The glycine cleavage system H protein of Leptospira borgpetersenii serovar Hardjo-bovis offers an antibody a chemically mixed site: oily side chains lie among charged groups and exposed backbone. A binder must cover the oily parts while replacing the hydrogen bonds that polar groups make with water. All structures and outcomes here are computed, and none comes from an assay.

Target sequence: TALIGISDFAQSALGDIVFVDLPKSGKTVKQFETFGTIESVKAAEDLYAPVGGEVIESNSALSKNPGDVNSKPFDSWMIKVK

Starting antibody Fv: VH: QVQLVQSGAEVKKPGSSVKVSCKSSGGNYQLYVISWVRQAPGQGLDWMGGILPMPQKTAYAQKFQGRVTISADIFSNTAYMELNSLTSEDTAVYFCARFDIFIIGTNDLVWGQGTTVTVSS VL: QSALTQPPAVSGTPGQRVTISCSGSDSNTGSYGVNWYQQFPGTAPKLLIYSDNYRPSVVPDRFSGSKSGTSASLAISGLQSEDEAEYYCAAGQSLISLGVFGGGTQLTVL

Predicted starting complex, target first:
């Protein structure tokens, strides 16, 4: 199982996060394939998977509180992949 | 434990081009950005451009637009910066820097050792 | 002429607290987190502070950052001779760009 998200340095470079779109459980992603999108007040960016696998869980808390990516960067995993 | 190793020093004539490499080694593979910064003797830092190798997305500083080409080979973990139409004002140390994006919690920015490019007539 | 203004030089004595300013505008330091870099002669820069006031774990806690409005500040407490270096602020970064660097400040430890 791997937890995928973005780095602390990357969230700081993006600025205030206002929206995160994550895949549903059961979707298969390939290495280097997009798995979702992230939007800040300045830009929208694609999220890329560093490893391939089946998404077993998406962090729905980030859909409700996308600013957690900025305030809790070490805890704000986005997807779990097996 | 990621290390960036850059290609060696270069001496170039005006009007020619230079291509500097930056190879990532150590650590686990991650998706990352490679950024290029130069510093002329006695001068400050000057961001040139960067690349996110997947999906090969680049950005360039306006000052260098049209003269610089940044590329990457994700299979060899090597990024390249090519600067064309060199003048003596391009004499500088050229640095690459890396940070990982799609991994939780890292705040590391890793720098290469620098590559001295001397443009002399 | 950098969009980010730093004093060219600052000095202090061992044990003192010194600050280095970085003046920007609403469009850079007012809208982006400010990073600070330390550079010794002949070496690559090193990240000291990011997002205004966060410090990588490897950086001693006597280095701190702050921002008020569009003006950012790097503070170095307990000044040591080893702190003699050039210091740069930067703002306006994106995922690919490191943004614009200030002109740099030479810190001399007397």
């Amino acid at each position: 199982t791997a937890l995928i998200g973005i780095s602390d340095f990357a969230q700081s470079a993006l600025g205030d996060i206002v929206f995160v779109d994550l895949p549903k459980s059961g979707k298969t992603v390939k290495q280097f394939e997009t798995f979702g999108t992230i939007e800040s007040v300045k830009a929208a960016e694609d999220l890329y998977a560093p490893v391939g696998g089946e998404v077993i869980e998406s962090n729905s808390a980030l859909s409700k509180n996308p600013g957690d990516v900025n305030s809790k960067p070490f805890d704000s995993w986005m997807i779990k992949v097996k | 434990q990621v290390q960036l190793v850059q290609s060696g020093a270069e001496v170039k004539k005006p009007g020619s081009s230079v291509k500097v490499s930056c190879k990532s080694s150590g650590g686990n593979y991650q998706l990352y950005v490679i950024s290029w910064v130069r510093q002329a003797p006695g001068q400050g830092l000057d961001w040139m451009g960067g690349i996110l190798p997947m999906p090969q997305k680049t950005a360039y500083a306006q000052k260098f637009q049209g003269r610089v080409t940044i590329s990457a080979d994700i299979f060899s973990n090597t990024a390249y910066m090519e600067l064309n139409s060199l003048t003596s004002e391009d004499t500088a140390v050229y640095f690459c820097a890396r940070f990982d994006i799609f991994i939780i919690g890292t705040n590391d920015l890793v720098w290469g050792q620098g590559t001295t490019v001397t443009v002399s007539s | 002429q950098s969009a980010l203004t730093q004093p060219p030089a600052v000095s202090g004595t061992p044990g003192q607290r010194v600050t280095i300013s970085c003046s920007g505008s609403d469009s850079n330091t007012g809208s982006y987190g400010v990073n600070w870099y330390q550079q010794f002669p002949g070496t690559a820069p090193k990240l000291l502070i990011y997002s205004d006031n966060y410090r990588p774990s490897v950086v001693p806690d006597r280095f701190s950052g702050s921002k008020s409005g569009t003006s950012a500040s790097l503070a170095i407490s307990g000044l040591q001779s080893e702190d003699e270096a050039e210091y740069y602020c930067a703002a306006g970064q994106s995922l690919i760009s490191l943004g614009v660097f200030g002109g740099g400040t030479q810190l001399t430890v007397l």

H: and L: mark the binder's heavy and light chains, each numbered sequentially; unprefixed residues belong to the target. Each mutant is built on the running best, initially the starting design, and compared with it.

## Mutant 1

In CDR-H3, H:I101 bonds to the S7 backbone and touches A10, H:F102 rests against I6, L47, Y48 and P50, and H:G105 skims I6–D8, P73 and F74. Does H:I101→S/H:F102→L/H:G105→L cost anything in predicted binding?

Result: Yes, a great deal. The mutant cannot be placed reliably on the target, so contacts offer no explanation. Replacing glycine may strain the loop, but no change is isolated.

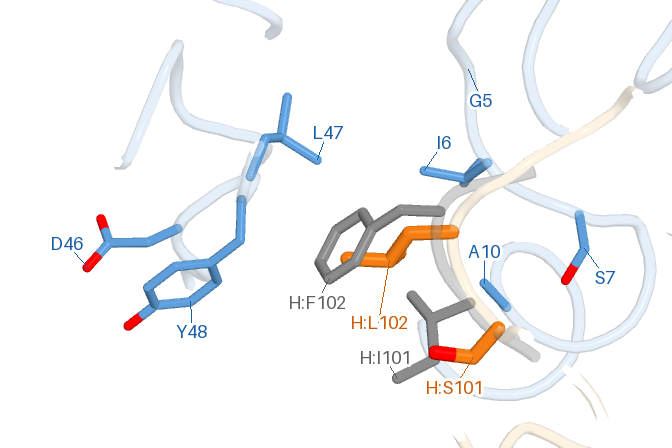
H:F102→L and H:I101→S near I6, S7, A10 and Y48, with old side chains gray, new ones orange and target residues blue. Dashes in these pictures mark polar contacts in a single prediction; the description keeps to bonds found in a majority of the models.

## Mutant 2

H:I101 meets S7 and A10, while H:L109, later in CDR-H3, brushes F9. Does H:I101→H/H:L109→Y sacrifice predicted binding strength?

Result: Yes, plainly. Histidine keeps the S7 bond and adds F9, but tyrosine finds no lasting partner. Despite new contacts elsewhere, backbone bonds from H:D100 to S7 and H:T106 to D8 and F9 vanish, suggesting a displaced loop.

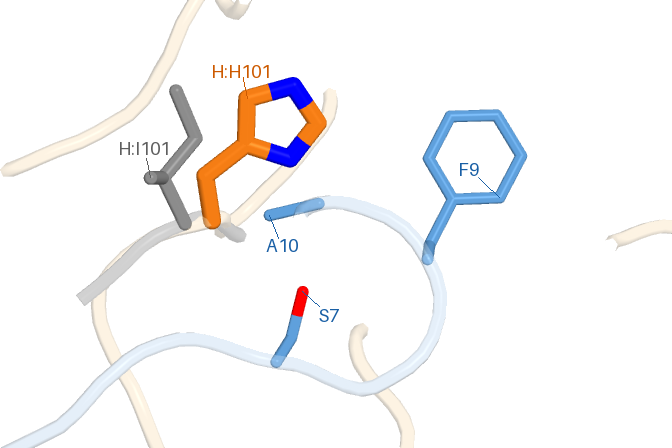
H:I101→H beside S7, F9 and A10.

## Mutant 3

H:L31 in CDR-H1 lies against F32, Y48 and P50; H:I103 in CDR-H3 bonds to the S7 backbone. Would H:L31→I/H:I103→V leave the binder binding any differently?

Result: Yes, more strongly in the prediction, and this becomes the running best. H:I31 keeps F32 and P50, while H:V103 only grazes G5 and S7. H:F102 gains I4 and F35, so the pair may seat the ring better.

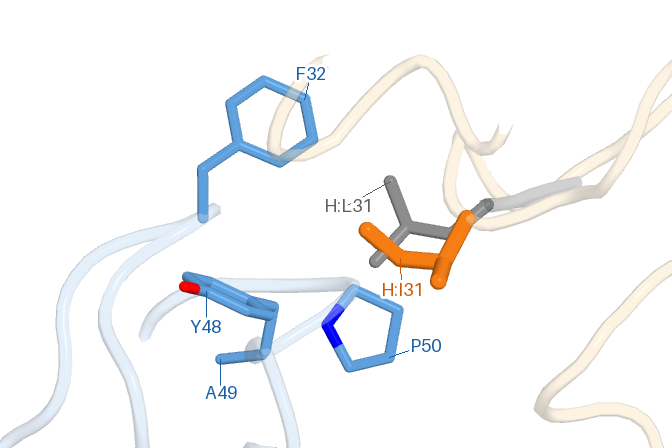
H:L31→I beside F32, Y48 and P50.

## Mutant 4

H:F102 now nestles among I4, I6, F35, L47 and P50. Does binding survive H:F102→S intact?

Result: Yes, predicted binding is about the same, and the running best stands. Serine retains only P50, while H:I31 regains Y48 and L:Y50 gains F9. The contacts do not explain why losing so much packing costs so little.

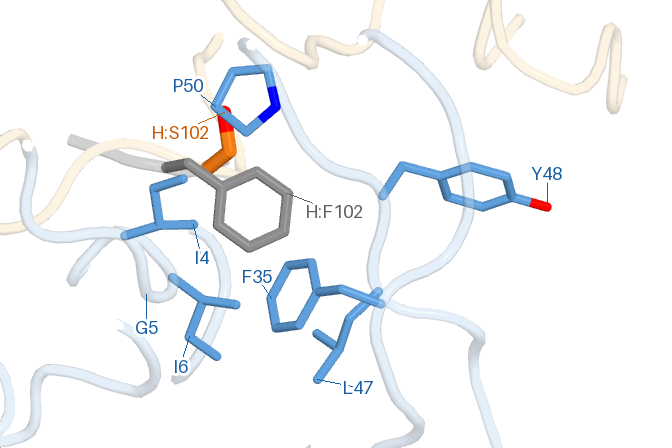
H:F102→S near I4, I6, F35, L47 and P50.

## Mutant 5

H:F102 faces the same hydrophobic pocket. Weaker or stronger: the binder with H:F102→Y?

Result: Stronger, as modelled, and the change is kept. Tyrosine holds I4, I6, F35 and P50, trades L47 for Y48, and hydrogen-bonds to the Y48 backbone. Its hydroxyl probably supplies the advantage, satisfying a polar group amid oily neighbours.

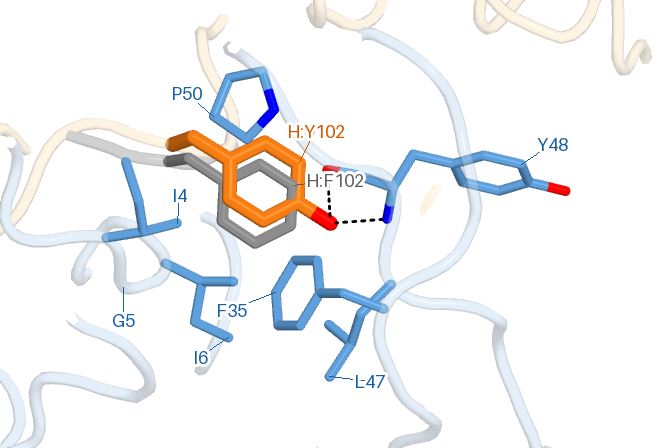
H:F102→Y near I4, I6, F35, Y48 and P50.

## Mutant 6

L:Y32 in CDR-L1 leans on K42. Does L:Y32→N cost anything in binding?

Result: No, predicted binding improves, and asparagine carries forward. It scarcely reaches K42, but H:T106 regains its F9 backbone bond and H:N107 meets D8. Removing the ring may let CDR-H3 settle more closely.

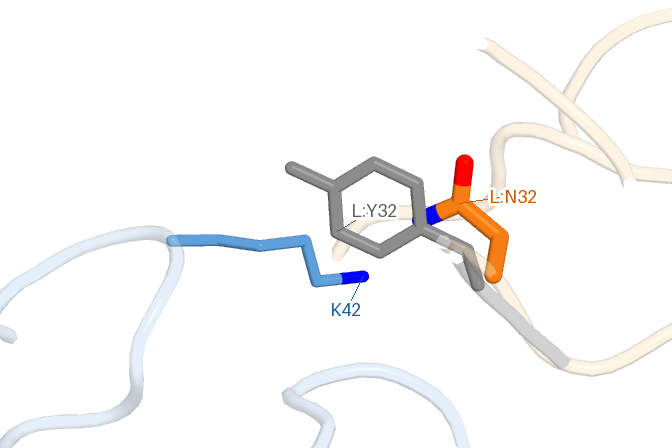
L:Y32→N beside K42.

## Mutant 7

H:F99 in CDR-H3 covers F9 and A10, H:Y102 fills its pocket and bonds to Y48, and L:N32 brushes K42. Does H:F99→M/H:Y102→L/L:N32→Q sacrifice binding strength?

Result: Yes, the predicted loss is large. Methionine keeps F9 and A10 and adds A13; glutamine has no stable contact. Leucine occupies the pocket without the Y48 bond, and H:T106 loses its F9 bond. These lost bonds may contribute, though blame cannot be apportioned.

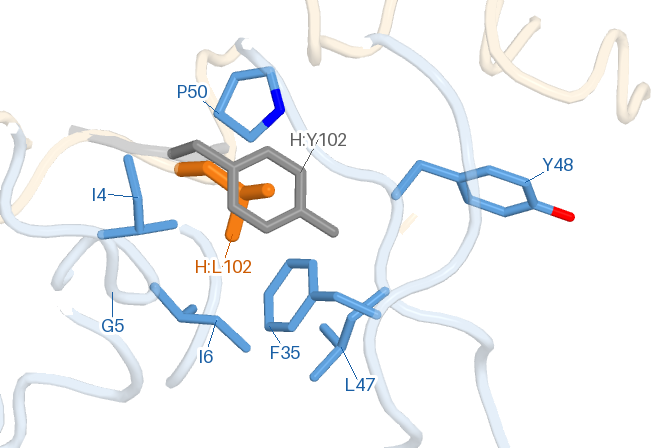
H:Y102→L near I4, I6, F35, Y48 and P50.

## Mutant 8

L:Y54 in CDR-L2 has no consistent target contact. Would L:Y54→K leave the binder binding any differently?

Result: No, essentially no differently in the model, and it is not adopted. Lysine forms a salt bridge with D8, which H:N107 releases. The cost of stripping water from both charges may offset their attraction.

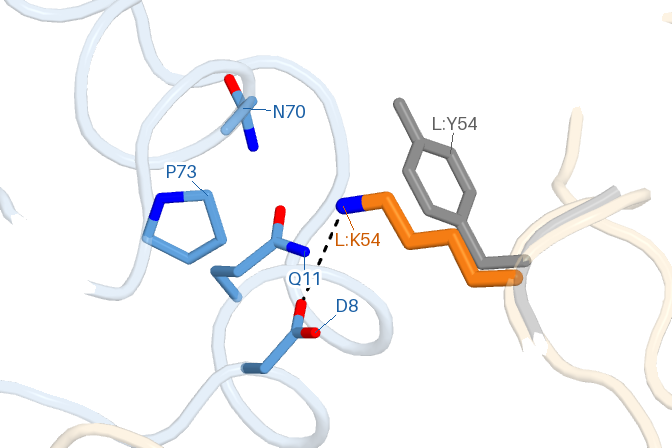
L:Y54→K near D8, Q11, N70 and P73.

## Mutant 9

H:T106 in CDR-H3 pairs its backbone with those of D8 and F9. Does binding survive H:T106→S intact?

Result: Yes, and it is predicted to improve, giving a new running best. Both bonds persist, while H:Y102 loses L47 and H:N107 loses D8. Contacts do not account for the gain; shedding a methyl group might ease the loop's fit.

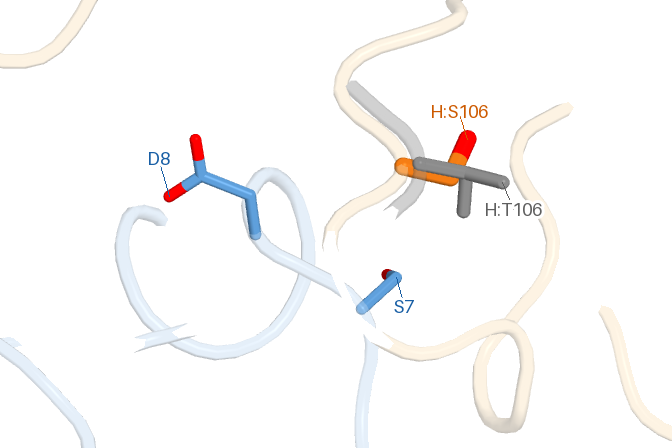
H:T106→S beside S7 and D8.

## Mutant 10

L:L95 in CDR-L3 sits against L14 and E45. Weaker or stronger: the binder with L:L95→W?

Result: Weaker, by prediction. Tryptophan keeps both partners and hydrogen-bonds to the A10 backbone, but L:Q93 loses A13 and its K42 bond, and H:L109 loses F9. The bulky indole probably displaces its neighbours.

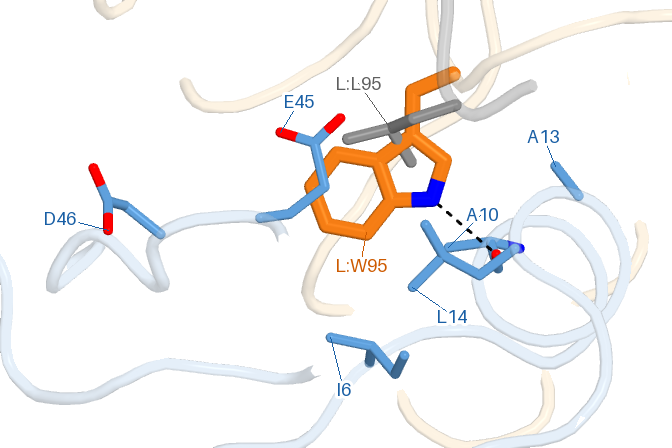
L:L95→W near A10, A13, L14 and E45.

## Mutant 11

H:K57 in CDR-H2 forms a salt bridge with E45. Does H:K57→N cost anything in binding?

Result: No appreciable cost; predicted binding holds, and the running best keeps its lysine. Asparagine makes no lasting contact, suggesting that this ion pair contributes little overall.

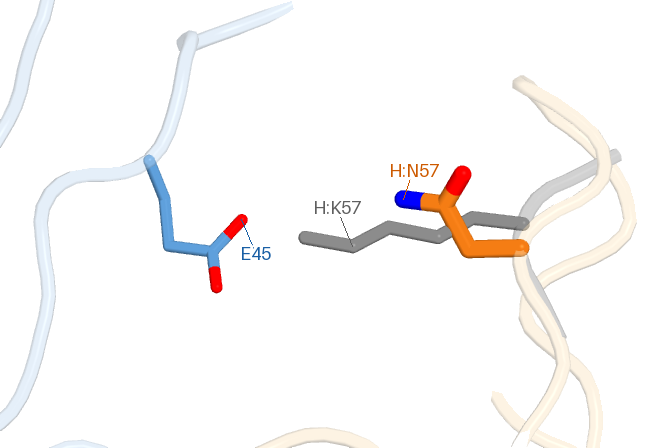
H:K57→N near E45.

## Mutant 12

H:I101 touches I6 and bonds to S7, H:G105 skims I6–D8, P73 and F74, and H:S106 bonds to D8 and F9. Does H:I101→V/H:G105→T/H:S106→I sacrifice binding strength?

Result: Yes, predicted strength falls sharply. Valine keeps the S7 bond and threonine just reaches F74. Isoleucine lies against F74, with both backbone bonds gone. Added bulk may pry the loop from the D8 helix, though the changes cannot be separated.

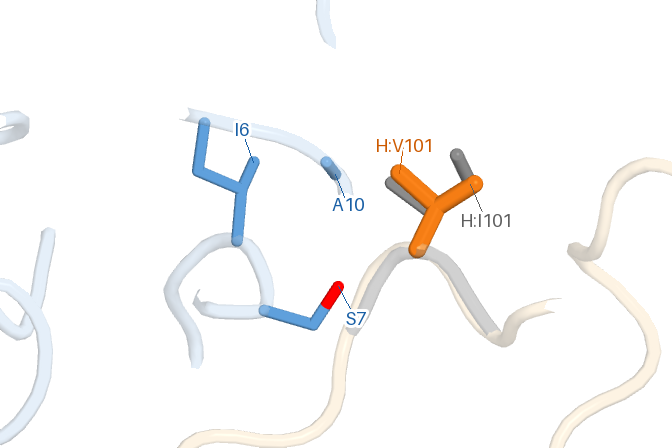
H:I101→V near I6, S7 and A10.

## Mutant 13

H:D100 in CDR-H3 hydrogen-bonds to S7 through its backbone. Would H:D100→T leave the binder binding any differently?

Result: Yes, far more weakly in the prediction. The bond survives, although H:Y29 loses V51 and H:Y102 trades I4 for L47. These shifts hardly explain such a drop; aspartate may help shape the loop.

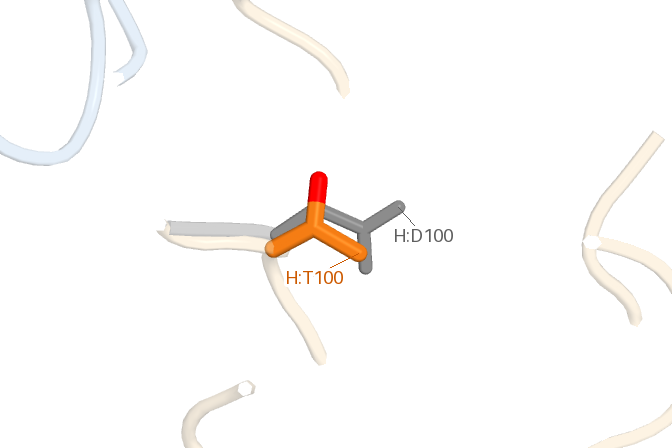
H:D100→T, with no target residue close enough to draw.

## Mutant 14

In CDR-H2, H:M54 contacts F32 and Y48. Neither H:P53 nor L:Y54 touches the target consistently. Does binding survive H:P53→T/H:M54→V/L:Y54→K intact?

Result: Yes, and computed binding improves, so all three are kept. Valine retains both aromatic partners, threonine stays out of contact, and lysine pairs with D8. L:N32 gains a K42 hydrogen bond, L:Y50 reaches F9, and L:L95 reaches A10. Lysine alone was neutral, so the CDR-H2 changes probably matter, perhaps in concert with it.

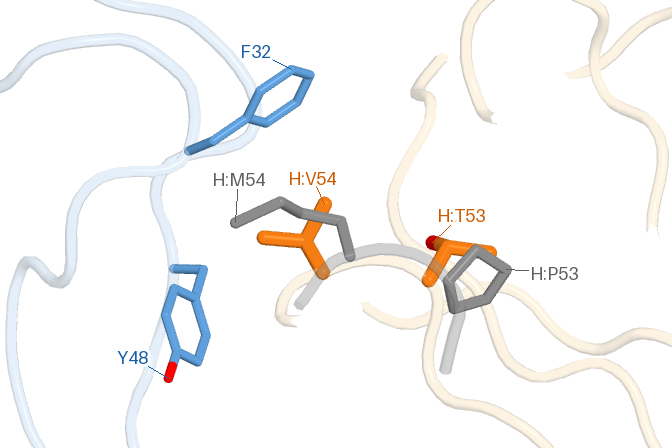
H:M54→V and H:P53→T near F32 and Y48.

## Mutant 15

H:I101 now engages the target only through its S7 backbone bond. Weaker or stronger: the binder with H:I101→L?

Result: Neither, in the model, so isoleucine stays. Leucine preserves the bond, which apparently tolerates different side-chain branching.

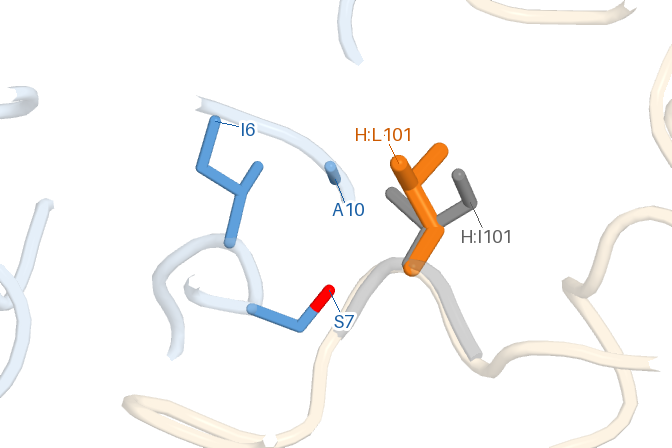
H:I101→L near I6, S7 and A10.

## Mutant 16

H:V103 lightly brushes G5, I6 and S7. Does H:V103→I cost anything in binding?

Result: No, predicted binding holds, and valine stays. Isoleucine makes the same faint contacts. This neutral reversal hints that H:L31→I drove the gain in mutant 3, although the background has since changed.

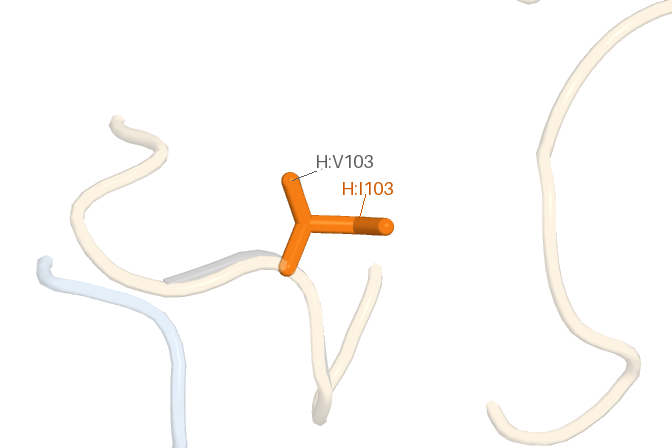
H:V103→I, with no target residue near enough to show.

## Mutant 17

H:I101 still bonds to the S7 backbone. Does H:I101→M sacrifice binding strength?

Result: No, predicted strength is preserved, and the running best stands. Methionine keeps the bond and adds I6 and A10, but H:Y102 loses I4 and L:L95 loses A10, so gains and losses may cancel.

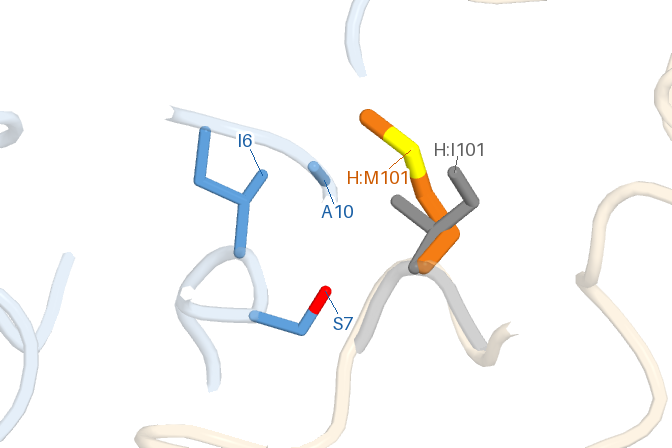
H:I101→M beside I6, S7 and A10.

## What the target wants

The overall best is mutant 14, with a confidently modelled interface and far better predicted binding than the start. It carries H:L31→I/H:P53→T/H:M54→V/H:F102→Y/H:I103→V/H:T106→S/L:Y32→N/L:Y54→K.

Final sequence: VH: QVQLVQSGAEVKKPGSSVKVSCKSSGGNYQIYVISWVRQAPGQGLDWMGGILTVPQKTAYAQKFQGRVTISADIFSNTAYMELNSLTSEDTAVYFCARFDIYVIGSNDLVWGQGTTVTVSS VL: QSALTQPPAVSGTPGQRVTISCSGSDSNTGSNGVNWYQQFPGTAPKLLIYSDNKRPSVVPDRFSGSKSGTSASLAISGLQSEDEAEYYCAAGQSLISLGVFGGGTQLTVL

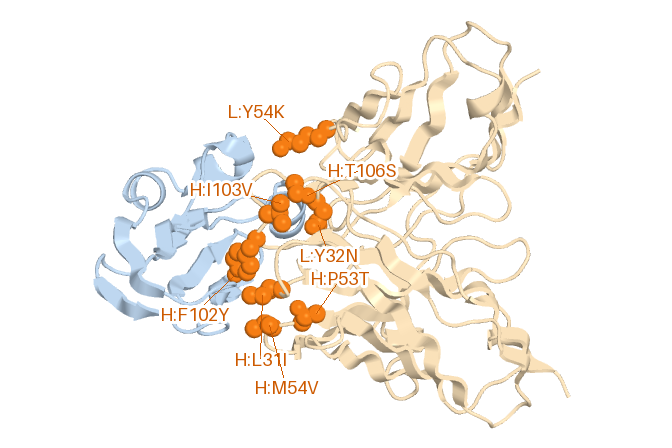
The final complex, with the target pale blue, the binder pale orange and side chains that differ from the start as orange spheres.

The predictions favor a CDR-H3 whose backbone bonds to S7, D8 and F9, with aspartate at H:100, serine at H:106 and an aliphatic residue or methionine at H:101. Tyrosine at H:102 combines hydrophobic packing with a bond to Y48. H:I104, never varied, lies against L3, I4, G5, F74 and W77.

Around this loop, the favored design puts branched hydrophobic residues at H:31 and H:54 against F32 and Y48, phenylalanine at H:99 over F9, a small amide at L:32 near K42, and leucine at L:95 against L14. The salt bridges to D8 and E45 each make little predicted difference alone.

The predictions argue against threonine at H:100 and tryptophan at L:95. They also suggest keeping H:G105, though it was replaced only alongside other changes. Above all, they disfavor extra packing bought at the expense of the backbone bonds to S7, D8 and F9.